Researcher: The target is Arabidopsis thaliana two-component response regulator ARR5: MAEVLRPEMLDISNDTSSLASPKLLHVLAVDDSMVDRKFIERLLRVSSCKVTVVDSATRALQYLGLDGENNSSVGFEDLKINLIMTDYSMPGMTGYELLKKIKESSAFREIPVVIMSSENILPRIDRCLEEGAEDFLLKPVKLADVKRLRDSLMKAEERAFKNIMHKRELEANDIYSQLKRAKI

The starting minibinder is: SGSPAEDARLAAIIASFRATIGDFKADLRMNPGLPPAVRAELEKLVRKQRYSVVRLRFGLSGKFEVTPRDARRLIRAFRKHARAFRRLFRAYAN

Computed backbone of the complex, before any changes:
């Protein structure tokens, strides 16, 4: 049964017309290896994710509008990235350096970043997590890893939606109390 | 140790810790007016908690050797940082 995806996410889209919630998680995948890029793209698509792939950290920054150029070329609604998955070892700019630039940005620091690596090096893992990485995955990435990340992100959106609706309920109660006090 | 019962217990702890992190991230999102230095410290505490969760998960998956002593240390660290988050957040949230 698709218990995590069905009842509340569908209801959320109906109840949140004032909030721009994505219907499908959109993942930006960054990897300079064509084989690994194709693999992760396929894995994400099988897991019902929308995926955009790029072959370098520099191109990832360009896609996000973080490359120092005057480039708001992608609108916020069109760009809506829910997760960034990047290889660690890439020519030029590493996944660690990409992570740092994303977390320095007020626009994108809230987007979870997951590092993928062929190497099981504990100090490297520690650095990434201290800089704000959501997770560190050893290649090959498993279907279970992707499903766990997707489910966690869906629960976080559900939790945030419930908090917003509760706040709106409290605000409505405050207005009602205010109106009751204002009598002729 | 790696018995199925011990693995199930560790997995439940990890799931509970993930839920706690989710709650704290929601707290931060719902309170944009926190002083910047306070927000930065709260975010740092969340990062320390996430570190514990990833380390424990790697131990459960067998990708890293995590001794029972290491696991206890990571669990205690998570709980310490979660308590610190709650104390600091309550002091500044209205």
């Amino acid at each position: 049964m698709a218990e995590v995806l069905r009842p509340e996410m569908l209801d959320i889209s109906n109840d949140t017309s004032s909030l721009a919630s994505p219907k499908l998680l959109h993942v930006l995948a960054v990897d300079d290896s064509m084989v690994d890029r194709k693999f992760i793209e396929r894995l994400l698509r099988v897991s019902s994710c929308k995926v955009t792939v790029v072959d370098s950290a520099t191109r990832a920054l360009q896609y996000l509008g973080l490359d120092g150029e005057n480039n708001s070329s992608v609108g916020f609604e069109d760009l809506k990235i829910n997760l960034i998955m990047t290889d660690y070892s890439m020519p030029g700019m590493t996944g660690y350096e990409l992570l740092k630039k994303i977390k320095e940005s007020s626009a994108f620091r809230e987007i979870p970043v997951v590092i993928m690596s062929s190497e099981n090096i504990l100090p490297r893992i520690d650095r990434c997590l201290e800089e704000g990485a959501e997770d560190f995955l050893l290649k090959p990435v498993k279907l279970a890893d992707v499903k766990r990340l997707r489910d966690s992100l869906m629960k976080a959106e559900e939790r945030a939606f419930k908090n917003i609706m509760h706040k709106r309920e409290l605000e409505a109660n405050d207005i009602y109390s205010q109106l009751k006090r204002a009598k002729i | 140790s790696g018995s199925p019962a011990e693995d199930a217990r560790l997995a439940a702890i990890i799931a509970s810790f993930r839920a706690t992190i989710g709650d704290f991230k929601a707290d931060l999102r719902m309170n944009p007016g926190l002083p910047p230095a306070v927000r930065a410290e709260l975010e740092k505490l969340v990062r320390k908690q996430r570190y514990s969760v990833v380390r424990l998960r790697f131990g459960l998956s067998g990708k890293f050797e995590v001794t029972p002593r290491d696991a206890r240390r990571l669990i205690r660290a998570f709980r310490k940082h979660a308590r610190a988050f709650r104390r600091l957040f309550r002091a500044y949230a209205n």

Modeller: All structures and binding effects here are computed predictions, not experimental findings.

Researcher: How does K25->N, in the binder's first helix, affect the bound state?

Modeller: Its predicted stability is about the same, so the starting design remains the incumbent. Lysine forms a salt bridge with target E134, while asparagine makes no lasting contact. That bridge appears dispensable.

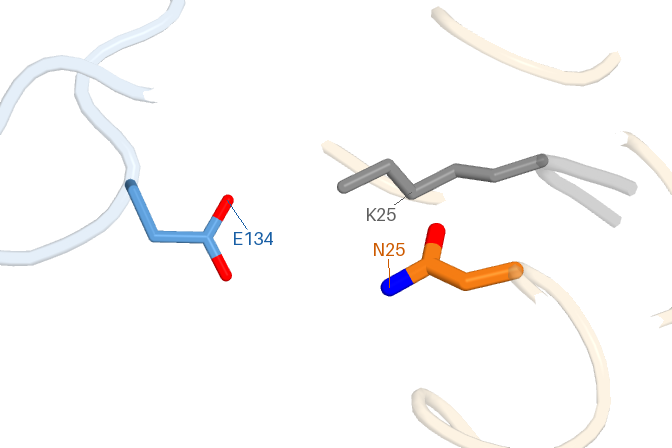
K25->N beside target E134, with the old side chain gray, the new one orange and target residues blue. Here and below, any dashes link polar atoms that lie close in one sampled model; the discussion ignores those that don't recur across predictions.

Researcher: True or false: R47->H/Y51->M/R55->P/F58->L, in the second helix, would favor binding.

Modeller: False; it is predicted to disfavor binding. The original residues touch a target patch including L122, I125, D126 and E130, but the mutant cannot be placed reliably. Proline may disrupt the helix, though its effect isn't isolated.

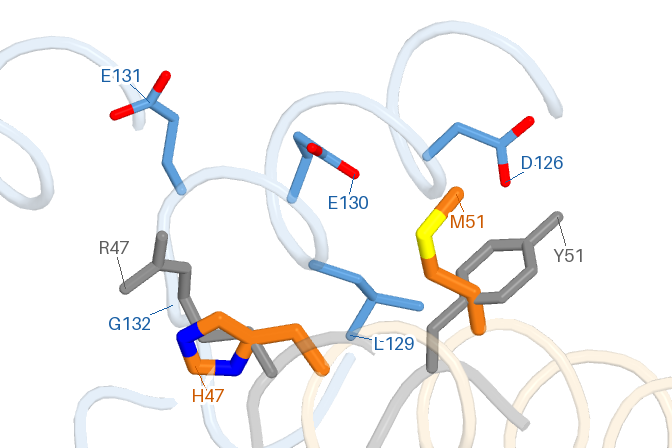
Y51->M and R47->H near target D126, L129 and E130.

Researcher: Does A26->Y, in the first helix, damage binding?

Modeller: It doesn't; predicted binding improves greatly, and this becomes the incumbent. Alanine only grazes target N163, whereas tyrosine hydrogen-bonds to it and lies against target R159, probably filling unused space. Binder R29 also gains a salt bridge with target E157.

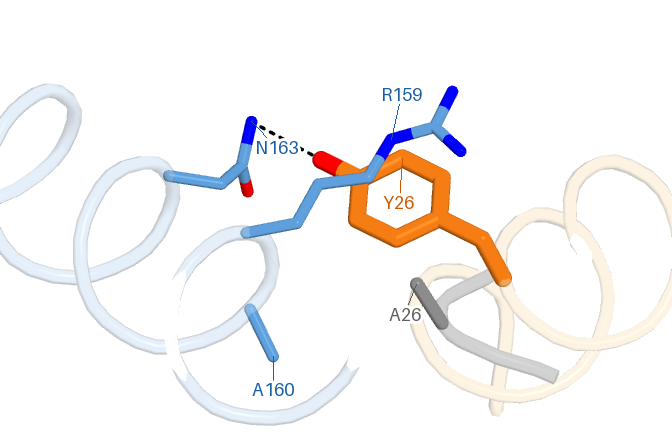
A26->Y near target R159, A160 and N163.

Researcher: What does R18->Y, earlier in that helix, do to the bound state?

Modeller: It is predicted to destabilise it. Both side chains rest on target R148, and tyrosine removes a pairing of like charges, so the contacts don't explain the loss.

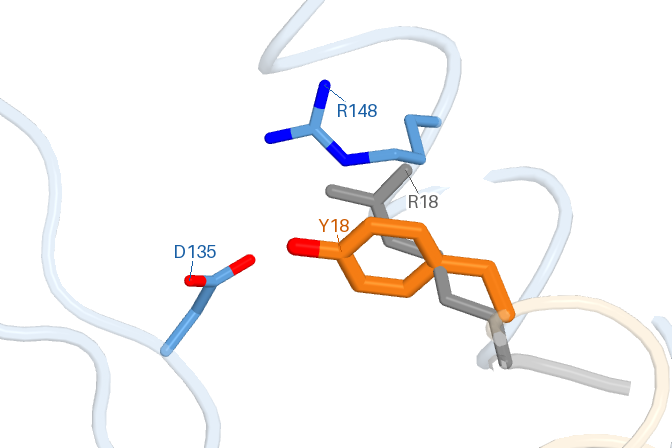
R18->Y near target D135 and R148.

Researcher: True or false: Y51->V, in the second helix, would favor binding.

Modeller: True, by prediction, and the incumbent now carries Y26 and V51. Valine keeps tyrosine's hydrophobic contact with target L129 but loses its hydrogen bond to target D126. Binder R55 now forms a salt bridge with that aspartate, perhaps because the smaller residue leaves room.

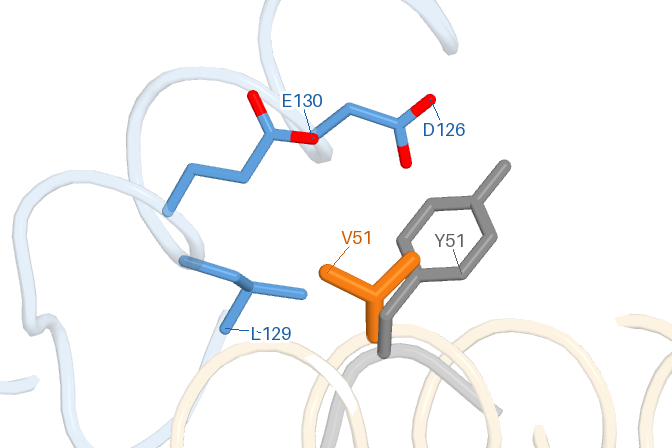
Y51->V near target D126, L129 and E130.

Researcher: Assess whether neighbouring R50->K damages binding.

Modeller: It doesn't; modelled binding holds steady, and the incumbent stays. Lysine preserves arginine's packing and salt bridge with target E134, suggesting that either positive side chain serves.

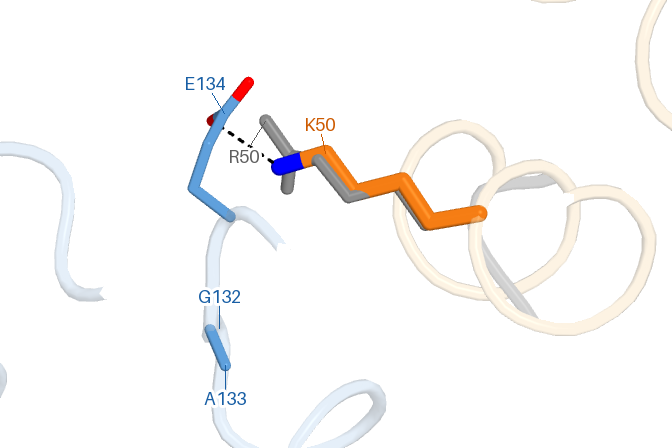
R50->K near target G132, A133 and E134.

Researcher: How would you characterise the impact of M30->I/R50->Q/R55->L/R57->M, across both helices?

Modeller: The predicted complex is greatly destabilised, with no dependable pose. In the incumbent, M30 touches target A160 and N163, and the three arginines pair with target E134, D126 and D135. Removing three positive charges facing an acidic surface is a plausible cause, but no single mutation can be blamed.

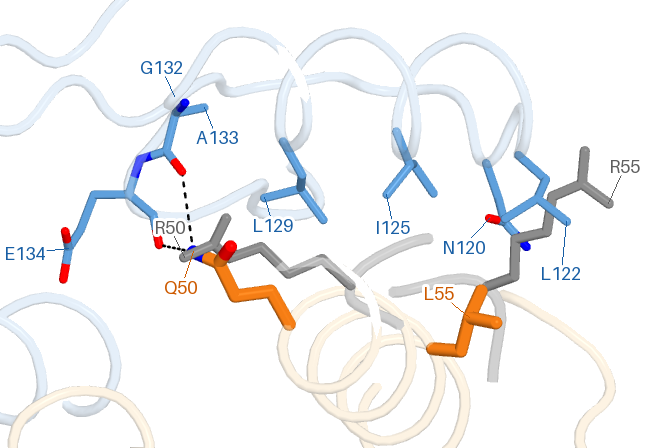
R50->Q and R55->L near target L122, I125, L129 and E134.

Researcher: True or false: Y26->H would favor binding over the incumbent.

Modeller: False; predicted binding is essentially unaffected, and tyrosine stays. Histidine also lies against target R159 and hydrogen-bonds to target N163, so a smaller polar ring seems sufficient.

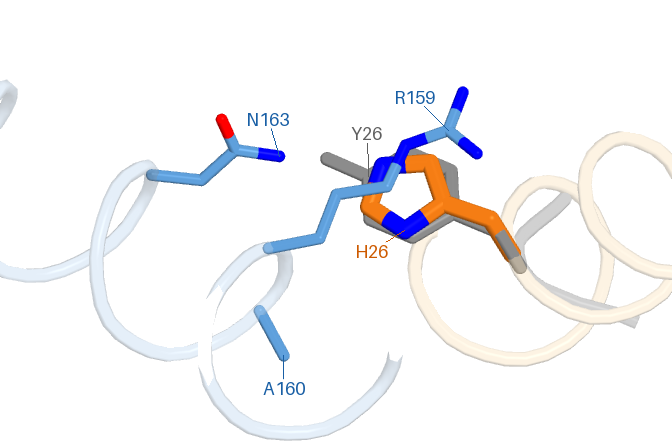
Y26->H near target R159, A160 and N163.

Researcher: Does R50->F damage binding?

Modeller: It does; predicted binding suffers severely. Phenylalanine touches target L129 and E134 but cannot form the salt bridge, and binder Y26 loses contact with target R159. Since lysine is tolerated, positive charge probably matters here.

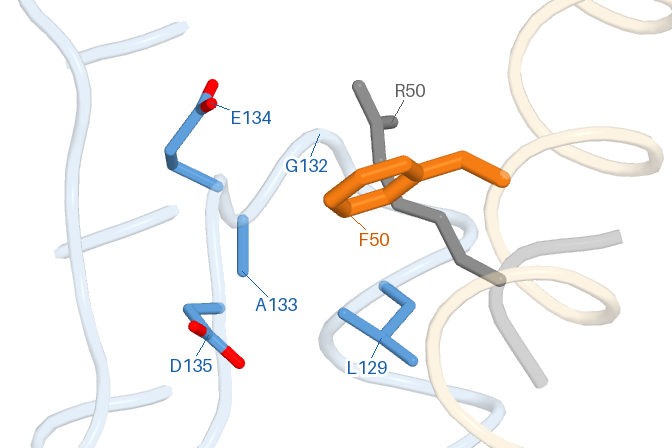
R50->F near target L129, E134 and D135.

Researcher: How does D23->E/R29->V/F58->V/F64->M, spanning two helices and a loop, affect the bound state?

Modeller: It is strongly destabilised in the prediction. The first two positions lose salt bridges with target R159 and E157, and both phenylalanine replacements lose contact with target I125. The polar and hydrophobic losses can't be disentangled.

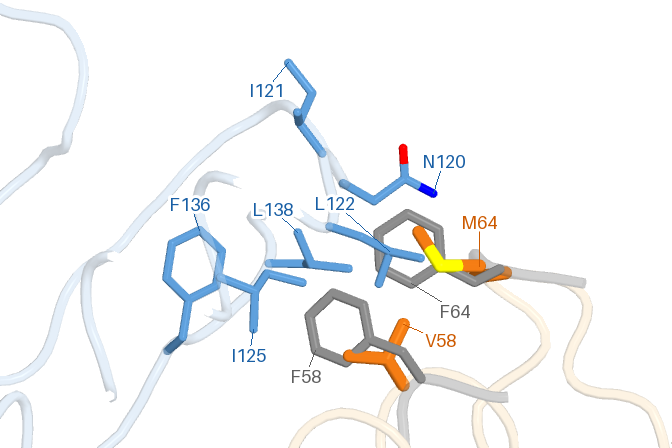
F64->M and F58->V near target N120, L122, I125 and L138.

Researcher: True or false: the reversion Y26->A would favor binding.

Modeller: False; binding is expected to weaken. Alanine still touches target R159 but cannot hydrogen-bond to target N163, and binder R29 loses its bridge to target E157.

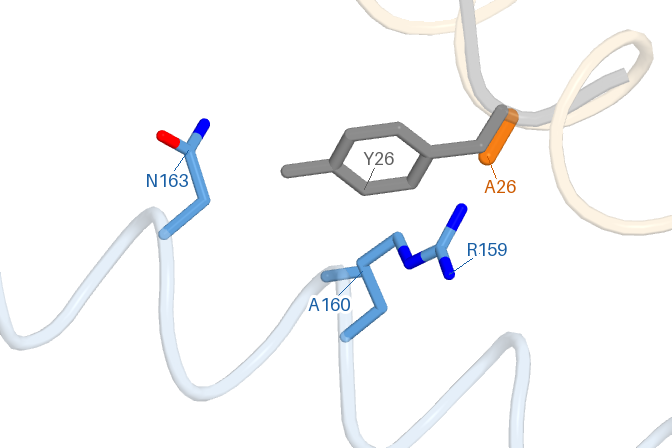
Y26->A near target R159, A160 and N163.

Researcher: Assess whether Y26->T damages binding.

Modeller: It does; computed binding suffers greatly. Threonine only brushes the target helix around R159 and N163, without tyrosine's hydrogen bond. Its beta-branched shape suits helices poorly, which may explain a larger loss than with alanine.

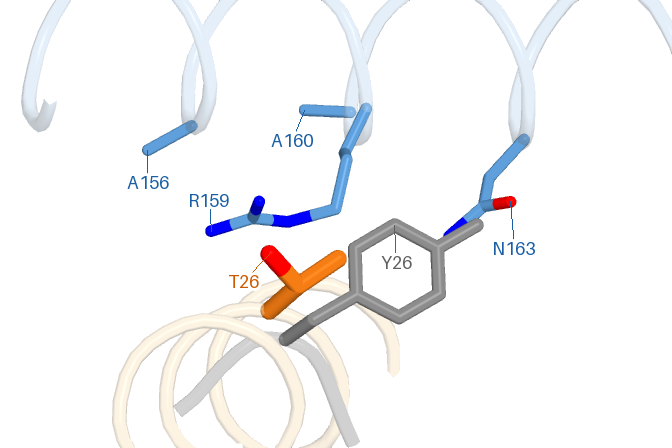
Y26->T near target A156, R159, A160 and N163.

Researcher: And what is the impact of Y26->Q?

Modeller: The modelled bound state is destabilised. Glutamine keeps contact with target R159 but, although polar, misses the hydrogen bond to target N163. A rigid ring may position that bond better than a flexible chain.

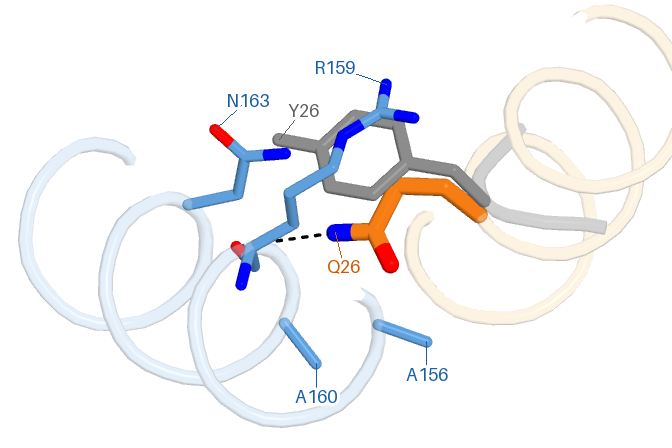
Y26->Q near target A156, R159, A160 and N163.

Researcher: True or false: R18->W/K25->N/Y26->W/E43->Q, across both helices, would favor binding.

Modeller: False; predicted binding is far weaker, and the binder shifts. W18 meets target D135 instead of R148, and W26 meets target L153 instead of R159 and N163. Binder positions 25 and 43 lose salt bridges with target E134 and R109. The bulky tryptophans might force the shift, but neither is isolated.

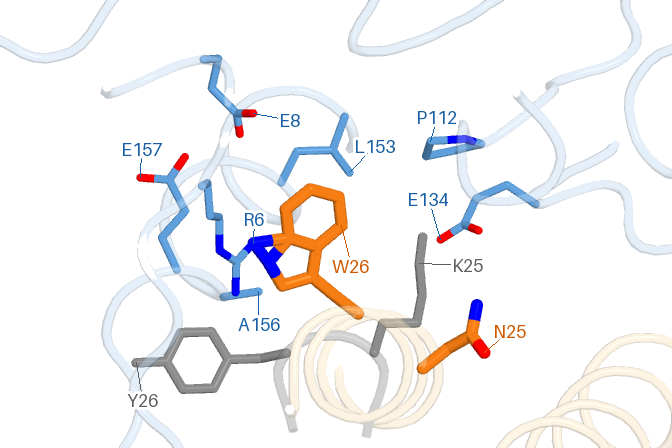
Y26->W and K25->N near target E134, L153 and A156, with the old binder overlaid on the new pose.

Researcher: Does R18->H damage binding?

Modeller: It does; predicted binding suffers. Histidine scarcely reaches target R148, where arginine packs, and binder R29 and M30 lose contact with target A160. Reach alone can't explain the preference for arginine, since tyrosine keeps that packing and also fares worse.

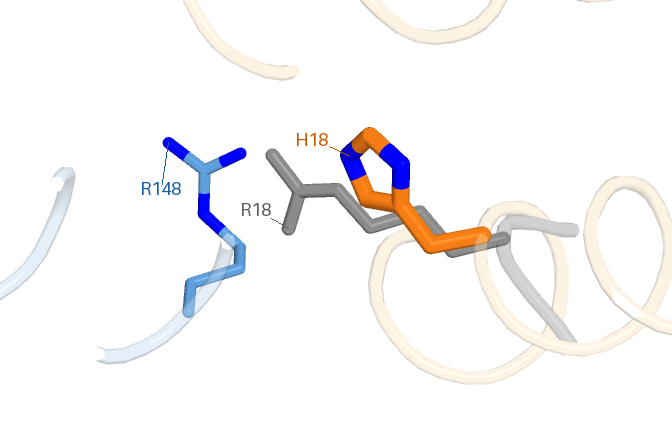
R18->H beside target R148.

Researcher: How does Y26->H/F58->L/S61->Q/F64->I affect the bound state?

Modeller: It is predicted to stabilise it, and all four mutations join the incumbent. H26 keeps the hydrogen bond to target N163. Q61, late in the second helix, hydrogen-bonds to target D145, where serine had no lasting partner. L58 and I64 retain target L138 and L122 respectively, giving up target N120 and I125, while binder K63 gains a hydrogen bond to the backbone of target L138. Histidine alone is neutral, so the gain probably involves the other three, in unknown shares.

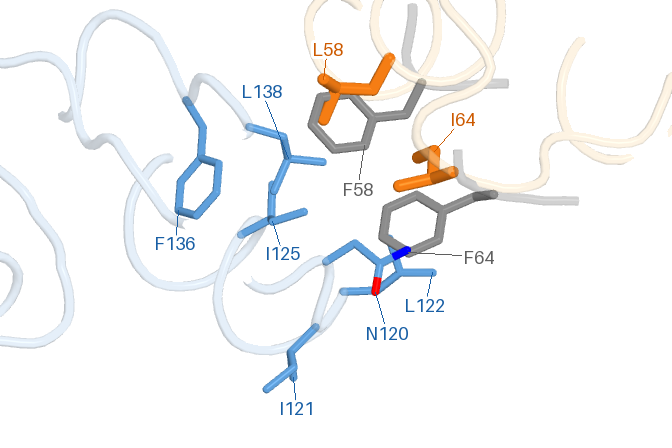
F58->L and F64->I near target N120, L122, I125 and L138.

Researcher: True or false: K63->R, in the loop, would favor binding.

Modeller: False; predicted binding hardly changes, so lysine stays. Arginine hydrogen-bonds to the target backbone at K139 instead of L138. Binder I64 gains contact with target N120, while Q61 loses its bond to target D145. These exchanges may cancel out.

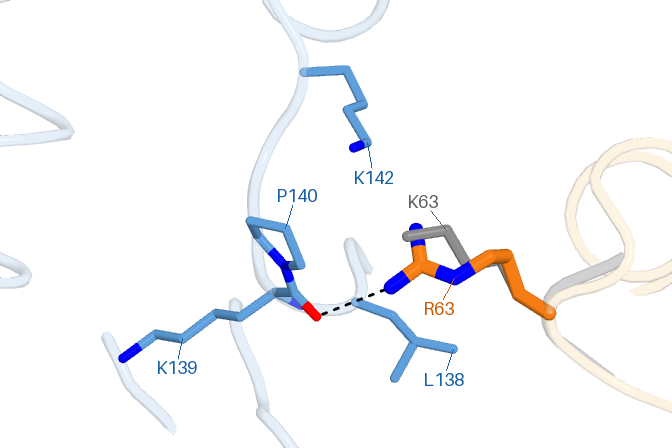
K63->R near target L138, K139, P140 and K142.

Researcher: Which design is best overall?

Modeller: The one carrying A26->H/Y51->V/F58->L/S61->Q/F64->I, with a confidently modelled interface and far better predicted binding than the start: SGSPAEDARLAAIIASFRATIGDFKHDLRMNPGLPPAVRAELEKLVRKQRVSVVRLRLGLQGKIEVTPRDARRLIRAFRKHARAFRRLFRAYAN

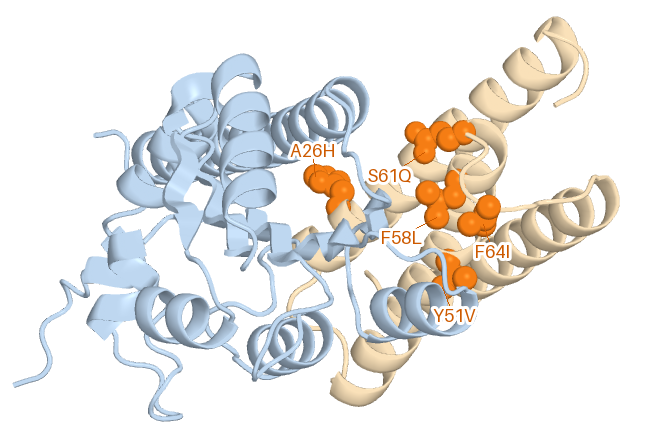
The final complex, with the target pale blue, the binder pale orange and side chains that differ from the start as orange spheres.

Researcher: What does this target want from a binder?

Modeller: The predictions favor positive side chains along the second helix: arginine or lysine at 50 facing target E134, and probably arginines at 55 and 57 facing target D126 and D135. In the first helix they favor arginine at 18 and a hydrogen-bonding ring, tyrosine or histidine, at 26 against target R159 and N163. Compact valine at 51 suits target L129. Leucine at 58, glutamine at 61 and isoleucine at 64 are supported as a group, facing target L138, D145 and L122.

They disfavor phenylalanine at binder position 50, tyrosine or histidine at 18, and alanine, glutamine or especially threonine at 26. Less directly, the combined mutants argue against putting proline in the second helix, stripping its positive charges, or crowding the first helix with tryptophans.